# Designing a helical minibinder against an outer membrane protein

Our target is an outer membrane protein, or possibly one domain of it: MKKLFTILTLFISITAFSQDPFLQKSNLEAKKEAIKLTDRYNRELALSGDQILLFQQKVEEFLIRRQEIEAAGFTGKLKLDQLYKNQQEETADMQDILTHQQLQVYKQVKPEIQPLEIVKEKAKKDD

We start from this 90-residue minibinder: SELEILLRVLGIIYESYIRRIAALKAELEELERELEEEKRRGNSARSRVRKLRIRREIREVDFELEVAKHRLSIFLKLAPIAIRIIAADD

The site has three parts. The target's N-terminal helix offers nonpolar L4, I7, L8 and F11, which meet both helices of the binder. In the middle, the target's R65, E68, I69 and F74 surround the binder's F63. Further along, the target's K58, E61, K85, E89, D93 and D96 make a charged surface opposite binder helix 2.

Every structure and binding effect here is predicted by computation, and none is measured. Each variant is built on the best design so far, the parent, and compared with it.

## Helix 2 and the middle of the site

We begin with F63->E and V67->P, and the variant ranks far worse. In the parent, F63 lies in the central patch and V67 rests against the target's F74. The variant cannot be placed reliably, so we can only infer the cause: glutamate brings charge to a partly nonpolar surface, and proline tends to disrupt a helix.

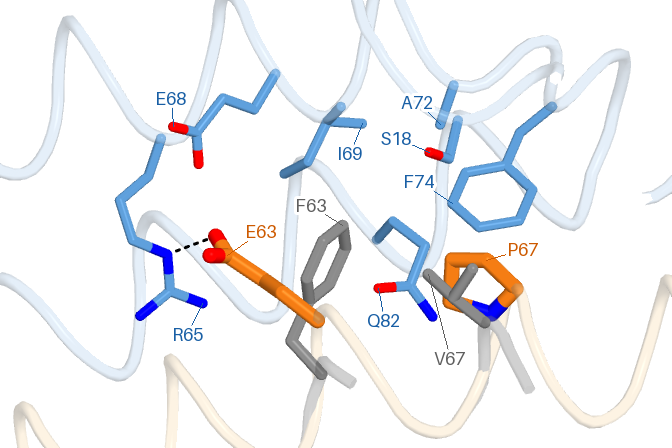
F63->E and V67->P near the target's R65, E68, I69 and F74, with old side chains in gray, new ones in orange and target residues in blue. These views use one predicted model apiece and draw its polar contacts as dashes; the discussion ignores those that don't recur across predictions.

With K51->R and E60->D, predicted binding is stronger. The binder's K51 has no lasting partner, whereas arginine forms a salt bridge with the target's D96. Likewise, E60 only grazes the target's R65, while the shorter aspartate pairs with it. Both mutations keep their charge and seem to position it better, though we cannot divide the credit. This becomes the parent.

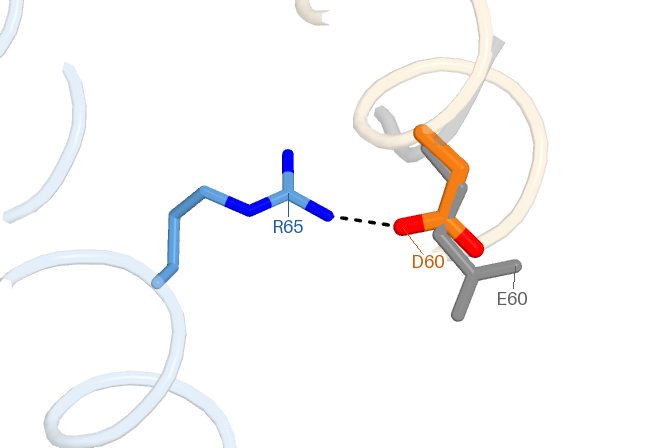
E60->D beside the target's R65.

## Along the target's N-terminal helix

E2->D and R71->K leave the ranking about the same. In helix 1, aspartate does what glutamate did, hydrogen bonding to the backbone of the target's M1 and touching its L4. In helix 2, lysine gives up arginine's contacts with the target's F17 and bonds to the backbone of its I14. These look like even trades, and we keep the parent.

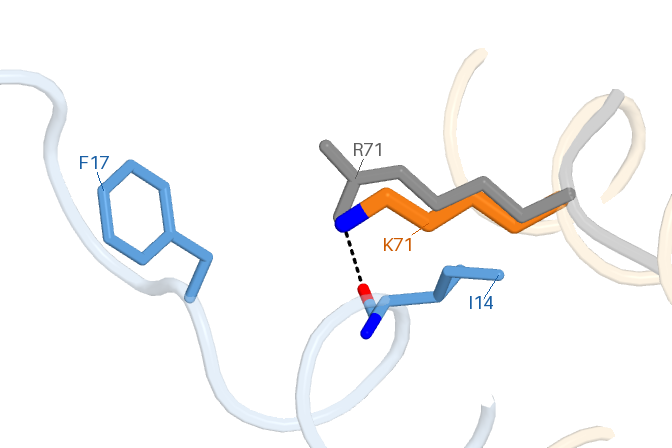
R71->K with the target's I14 and F17.

Now take I13->L, R51->Y, D62->Y and I85->W, which together come out behind in the prediction. There is extra packing: the binder's L13 settles against the target's F11 and T15, and W85 reaches the target's K3 as well as I7. But the tyrosines remove the salt bridges to the target's D96 and K85, and the binder's L52 loses the target's D93 and D96. The packing probably cannot repay those losses.

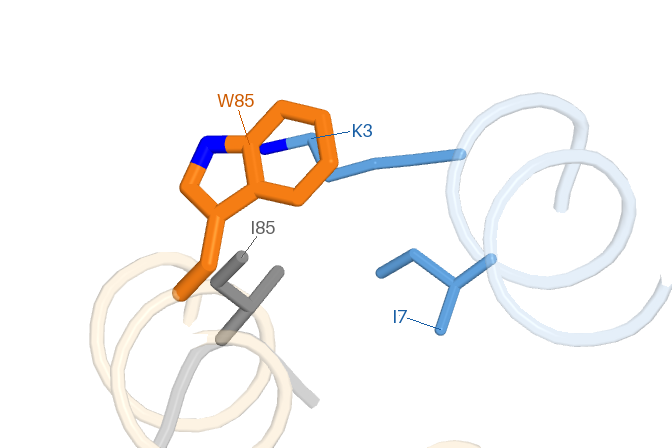
I85->W next to the target's K3 and I7.

Under L10->I and F63->Y, the modelled interface deteriorates sharply. The parent's L10 sits against the target's F11, and its F63 occupies the central patch. Branching near the backbone or an added hydroxyl might disturb those fits, but no dependable pose emerges to tell us.

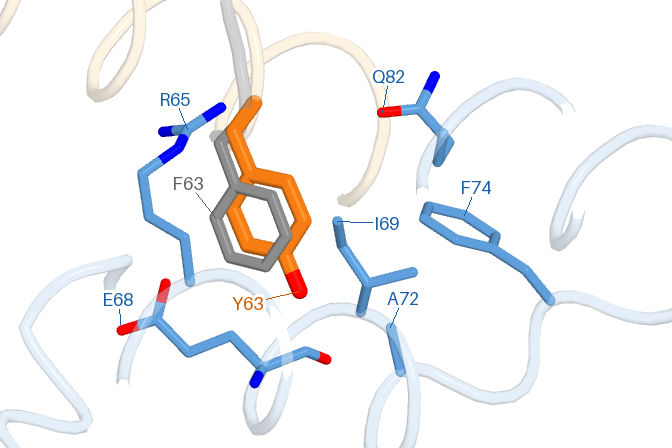
F63->Y among the target's R65, E68, I69 and F74.

The variant carrying L6->M, L52->M, I86->L and D89->P ranks worse. The binder's M6 extends from the target's L4 to I7 and L8, but M52 keeps D96 while losing D93 and I97. Near the binder's C-terminus, L86 only brushes the target's K3, L4 and I7, and proline drops the salt bridge to K3, although the binder's D90 takes that up. Looser packing at both ends of the site is a plausible cause.

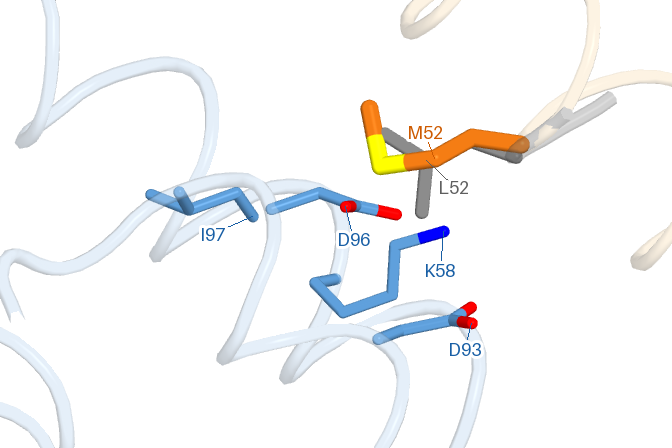
L52->M near the target's D93, D96 and I97.

## The binder's N-terminus and the charged stretch

For E2->V, I13->L, D60->F and E66->D, predicted binding is much weaker. The binder's D66 gains a hydrogen bond to the target's Q82 and a salt bridge to its K85, while L13 makes little contact. However, valine loses the bond to the target's M1, phenylalanine cannot pair with its R65, and the binder's I85 leaves the target's I7. The lost polar partners may matter more than the new ones.

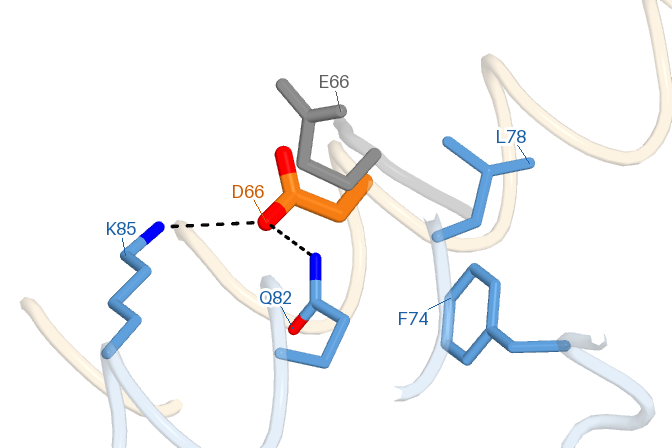
E66->D with the target's F74, L78, Q82 and K85.

E2->K with R56->V falls far behind in the prediction. In the parent, E2 holds the target's N-terminus and R56 lies against the target's E61. One mutation reverses a charge and the other removes a positive side chain beside an acid. Either could hurt, but the pose is too uncertain to read.

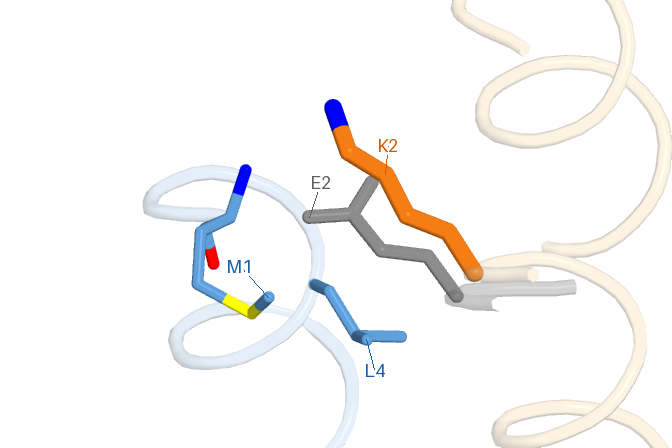
E2->K near the target's M1 and L4.

When we combine R51->E and R59->K, the design ranks far worse and has no reliable placement. The parent's R51 pairs with the target's D96, and its R59 with the target's E61 and D93. Glutamate at 51 would face another acid, so repulsion is a reasonable suspect. We cannot separate out the effect of lysine.

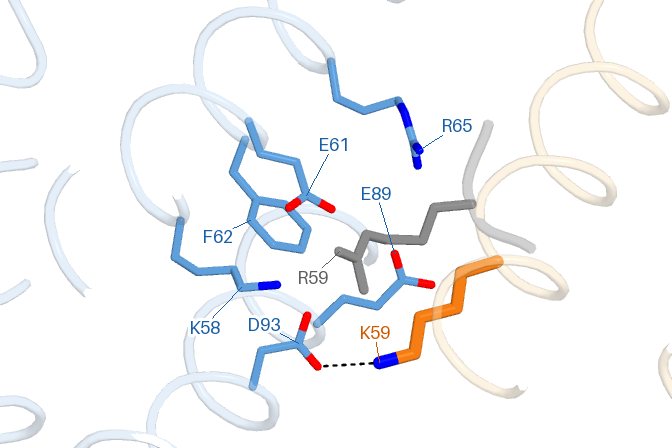
R59->K amid the target's K58, E61, R65, E89 and D93.

R51->M and F63->W make predicted binding much weaker. Tryptophan keeps the central contacts and adds the target's A72 and Q82, while methionine loses the salt bridge to its D96. The missing charge could be responsible, or the larger ring could fit awkwardly. Notice that touching more of the target is no guarantee of a better rank.

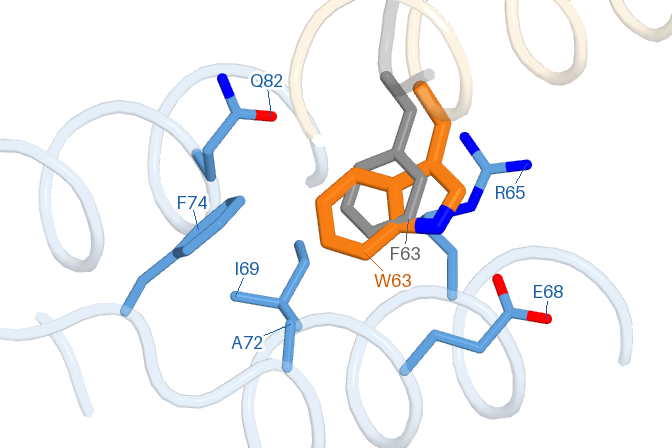
F63->W with the target's R65, E68, I69, A72, F74 and Q82.

## Helix 1 and its neighbours

With L6->M, I13->F, L78->D and A79->E, the prediction is essentially unchanged. The binder shifts, and none of the new residues keeps a steady contact. The binder's L78 no longer packs against the target's F11, and its E2, I5 and L6 contacts with the target's N-terminal end all go. These losses do not explain the level result, and the parent stays.

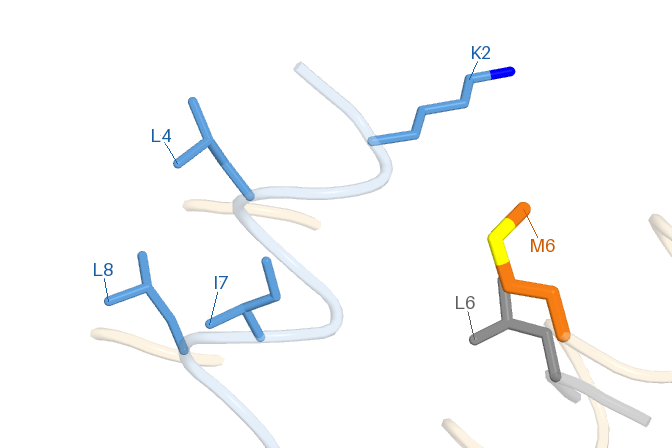
L6->M near the target's L4, I7 and L8.

E2->V and Y17->H come out behind in the prediction. Valine still touches the target's L4 but cannot make glutamate's hydrogen bond to M1, and histidine loses tyrosine's contact with the target's T15. Further away, the binder's E66 gains the target's Q82, while F63 loses the target's F74. Changes in helix 1 may therefore alter how helix 2 sits.

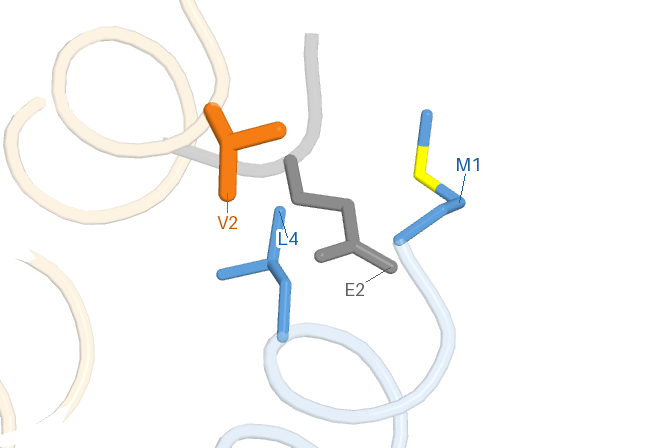
E2->V beside the target's M1 and L4.

Next come Y17->S, R55->A, D60->N and F63->I, and the modelled interface deteriorates badly. In the parent, these residues meet the target's T15, its D93 and D96, its R65 and the central patch, respectively. No trustworthy pose remains, perhaps because charged and aromatic side chains disappear all at once.

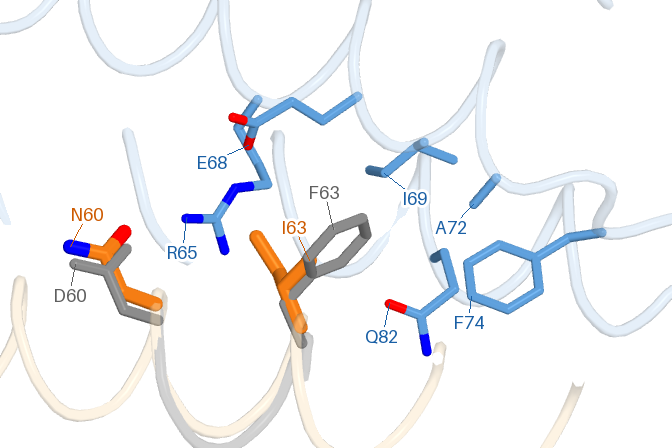
F63->I and D60->N near the target's R65, E68, I69 and F74, with the variant laid onto the parent's pose.

## Helix 2 from position 52 onward

I13->M, R56->K, R59->S and R71->K together rank far better. The binder's M13 now packs against the target's F11, K56 stays against its E61, and K71 has only glancing contacts. The largest change is at 59. Arginine there forms salt bridges with the target's E61 and D93, but also sits near its positive K58. Serine gives all that up and hydrogen bonds to the target's R65 and E89.

A small, neutral side chain may suit this mixture of charges, although no variant isolates it. The gain comes despite like charges close together: the binder's K56 near the target's R65, and the binder's D62 near the target's E89. All four mutations pass into the new parent.

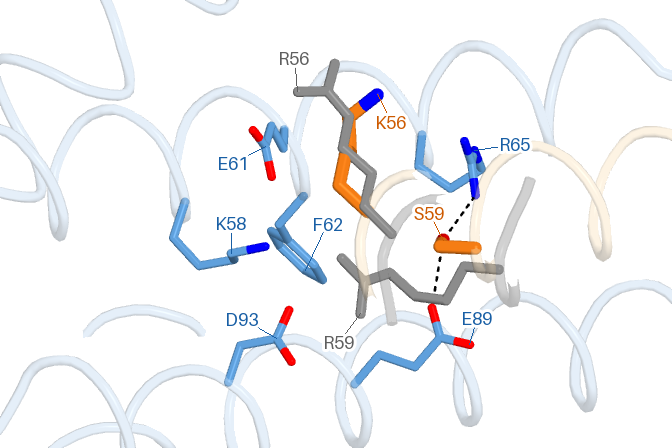
R59->S and R56->K among the target's K58, E61, R65, E89 and D93.

From here, I5->F, R55->Q, H70->S and L78->N give much weaker predicted binding, with no settled pose. The parent's R55 pairs with the target's D93 and D96, while H70 bonds to the backbone of its G73 and packs against its F74 and L78. Neutral glutamine and short serine would struggle to do those jobs. The binder's contacts with the target's L4, through I5, and F11, through L78, are also at stake.

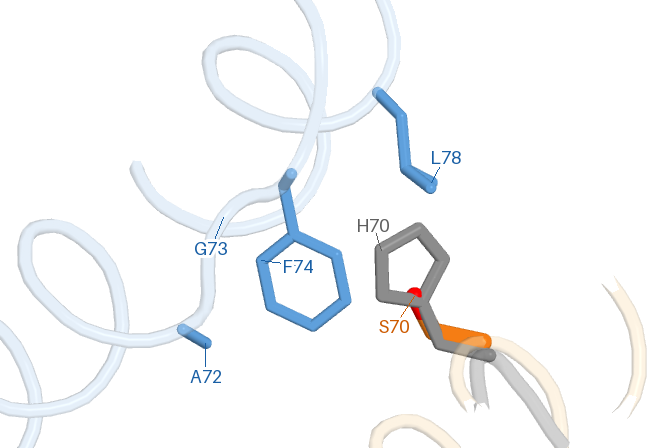
H70->S near the target's G73, F74 and L78.

The combination L10->W, L52->H, K71->I and I85->W ranks worse. The binder's W10 keeps the target's F11, I71 gains its I14 and S18, and W85 spreads over its K3, T6 and I7. Meanwhile, H52 leaves the target's D93, D96 and I97 for L54, K58 and E61, and the binder's S59 loses its bond to the target's E89. Bulkier residues may be nudging the binder out of its earlier fit.

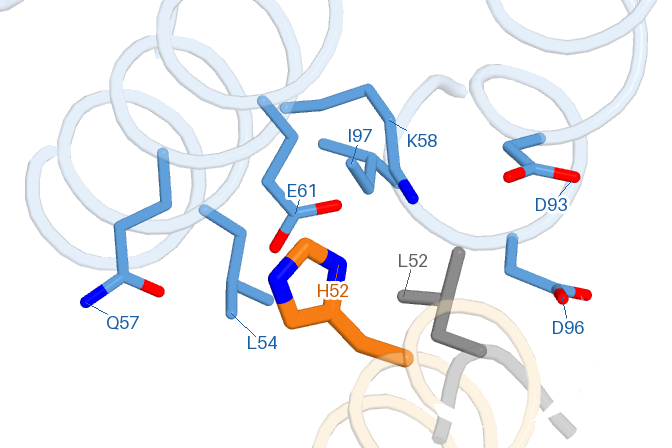
L52->H with the target's L54, K58, E61, D93, D96 and I97.

I5->A and K71->E weaken predicted binding. Alanine scarcely reaches the target's L4, while glutamate lies against its I14 and S18 without a charged partner. The binder's S59 again loses its bond to the target's E89, and V67 loses the target's F74, so the cost may be spread along the interface.

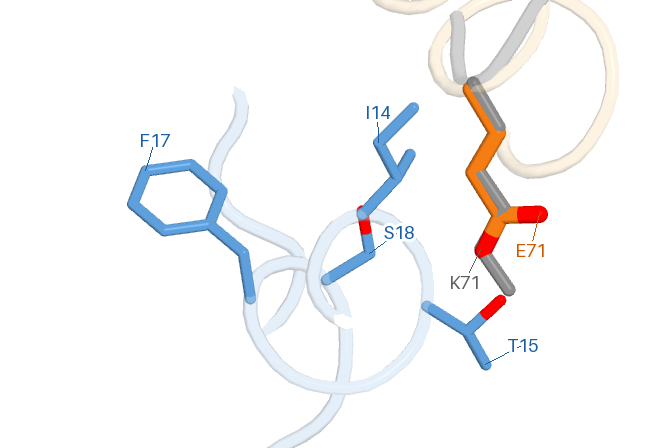
K71->E near the target's I14, T15, F17 and S18.

With D60->Q, F63->K, A82->Y and D89->W, the design comes out far behind in the prediction and cannot be positioned with confidence. The parent's acids pair with the target's R65 and K3, and both are removed. Lysine would also bring positive charge close to the target's R65, and tyrosine might crowd its I7 and F11, where alanine fits.

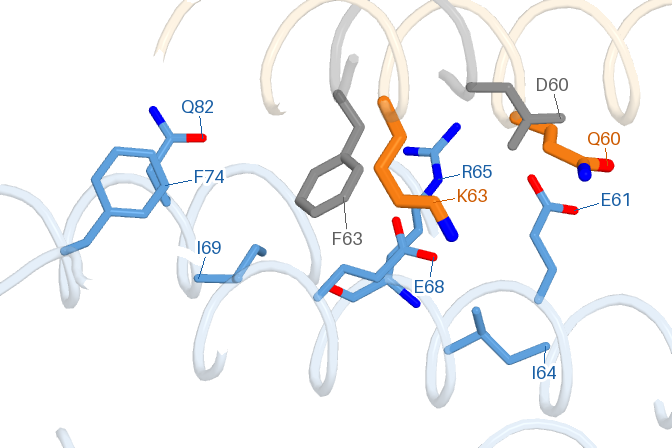
F63->K and D60->Q near the target's R65, E68, I69 and F74.

Under F63->Y and E66->D, the modelled interface deteriorates. Tyrosine keeps the central contacts and adds a hydrogen bond to the backbone of the target's E68, while aspartate bonds to its Q82 and pairs with its K85. Elsewhere, the binder's L52 loses the target's D93 and V67 loses the target's F74, though other contacts appear. The contacts offer no clear explanation for the decline.

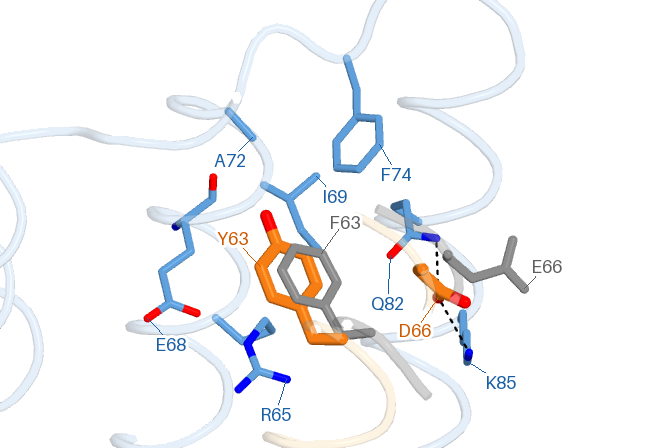
F63->Y and E66->D with the target's R65, E68, F74, Q82 and K85.

## What this target wants

The best design carries I13->M, K51->R, R56->K, R59->S, E60->D and R71->K. It ranks far better than the start, and its interface is confidently predicted.

Its sequence is: SELEILLRVLGIMYESYIRRIAALKAELEELERELEEEKRRGNSARSRVRRLRIRKEISDVDFELEVAKHKLSIFLKLAPIAIRIIAADD

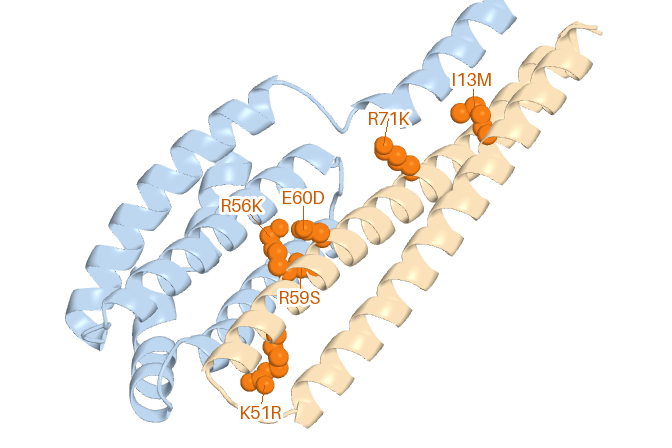
The final complex, with the target in pale blue, the binder in pale orange and the side chains that differ from the start as orange spheres.

On the charged surface, the predictions favor binder arginines at 51 and 55 facing the target's D96 and D93, with leucine at 52 between them. They favor aspartates at binder positions 60 and 62 for the target's R65 and K85, and a small hydrogen-bonding serine at 59. In the centre, they favor the binder's F63, supported by V67 and H70 against the target's F74. Every variant that replaces F63 ranks worse, though each also changes something else.

Along the target's N-terminal helix, the favored design uses nonpolar side chains at binder positions 5, 6, 10, 13, 82, 85 and 86, with acids at 2 and 89. The evidence here is softer, since one variant sheds several contacts with this helix and holds its rank. Overall, the predictions argue against removing the charges at 51, 55 and 60, putting proline into helix 2, or adding large aromatic rings simply to touch more of the target.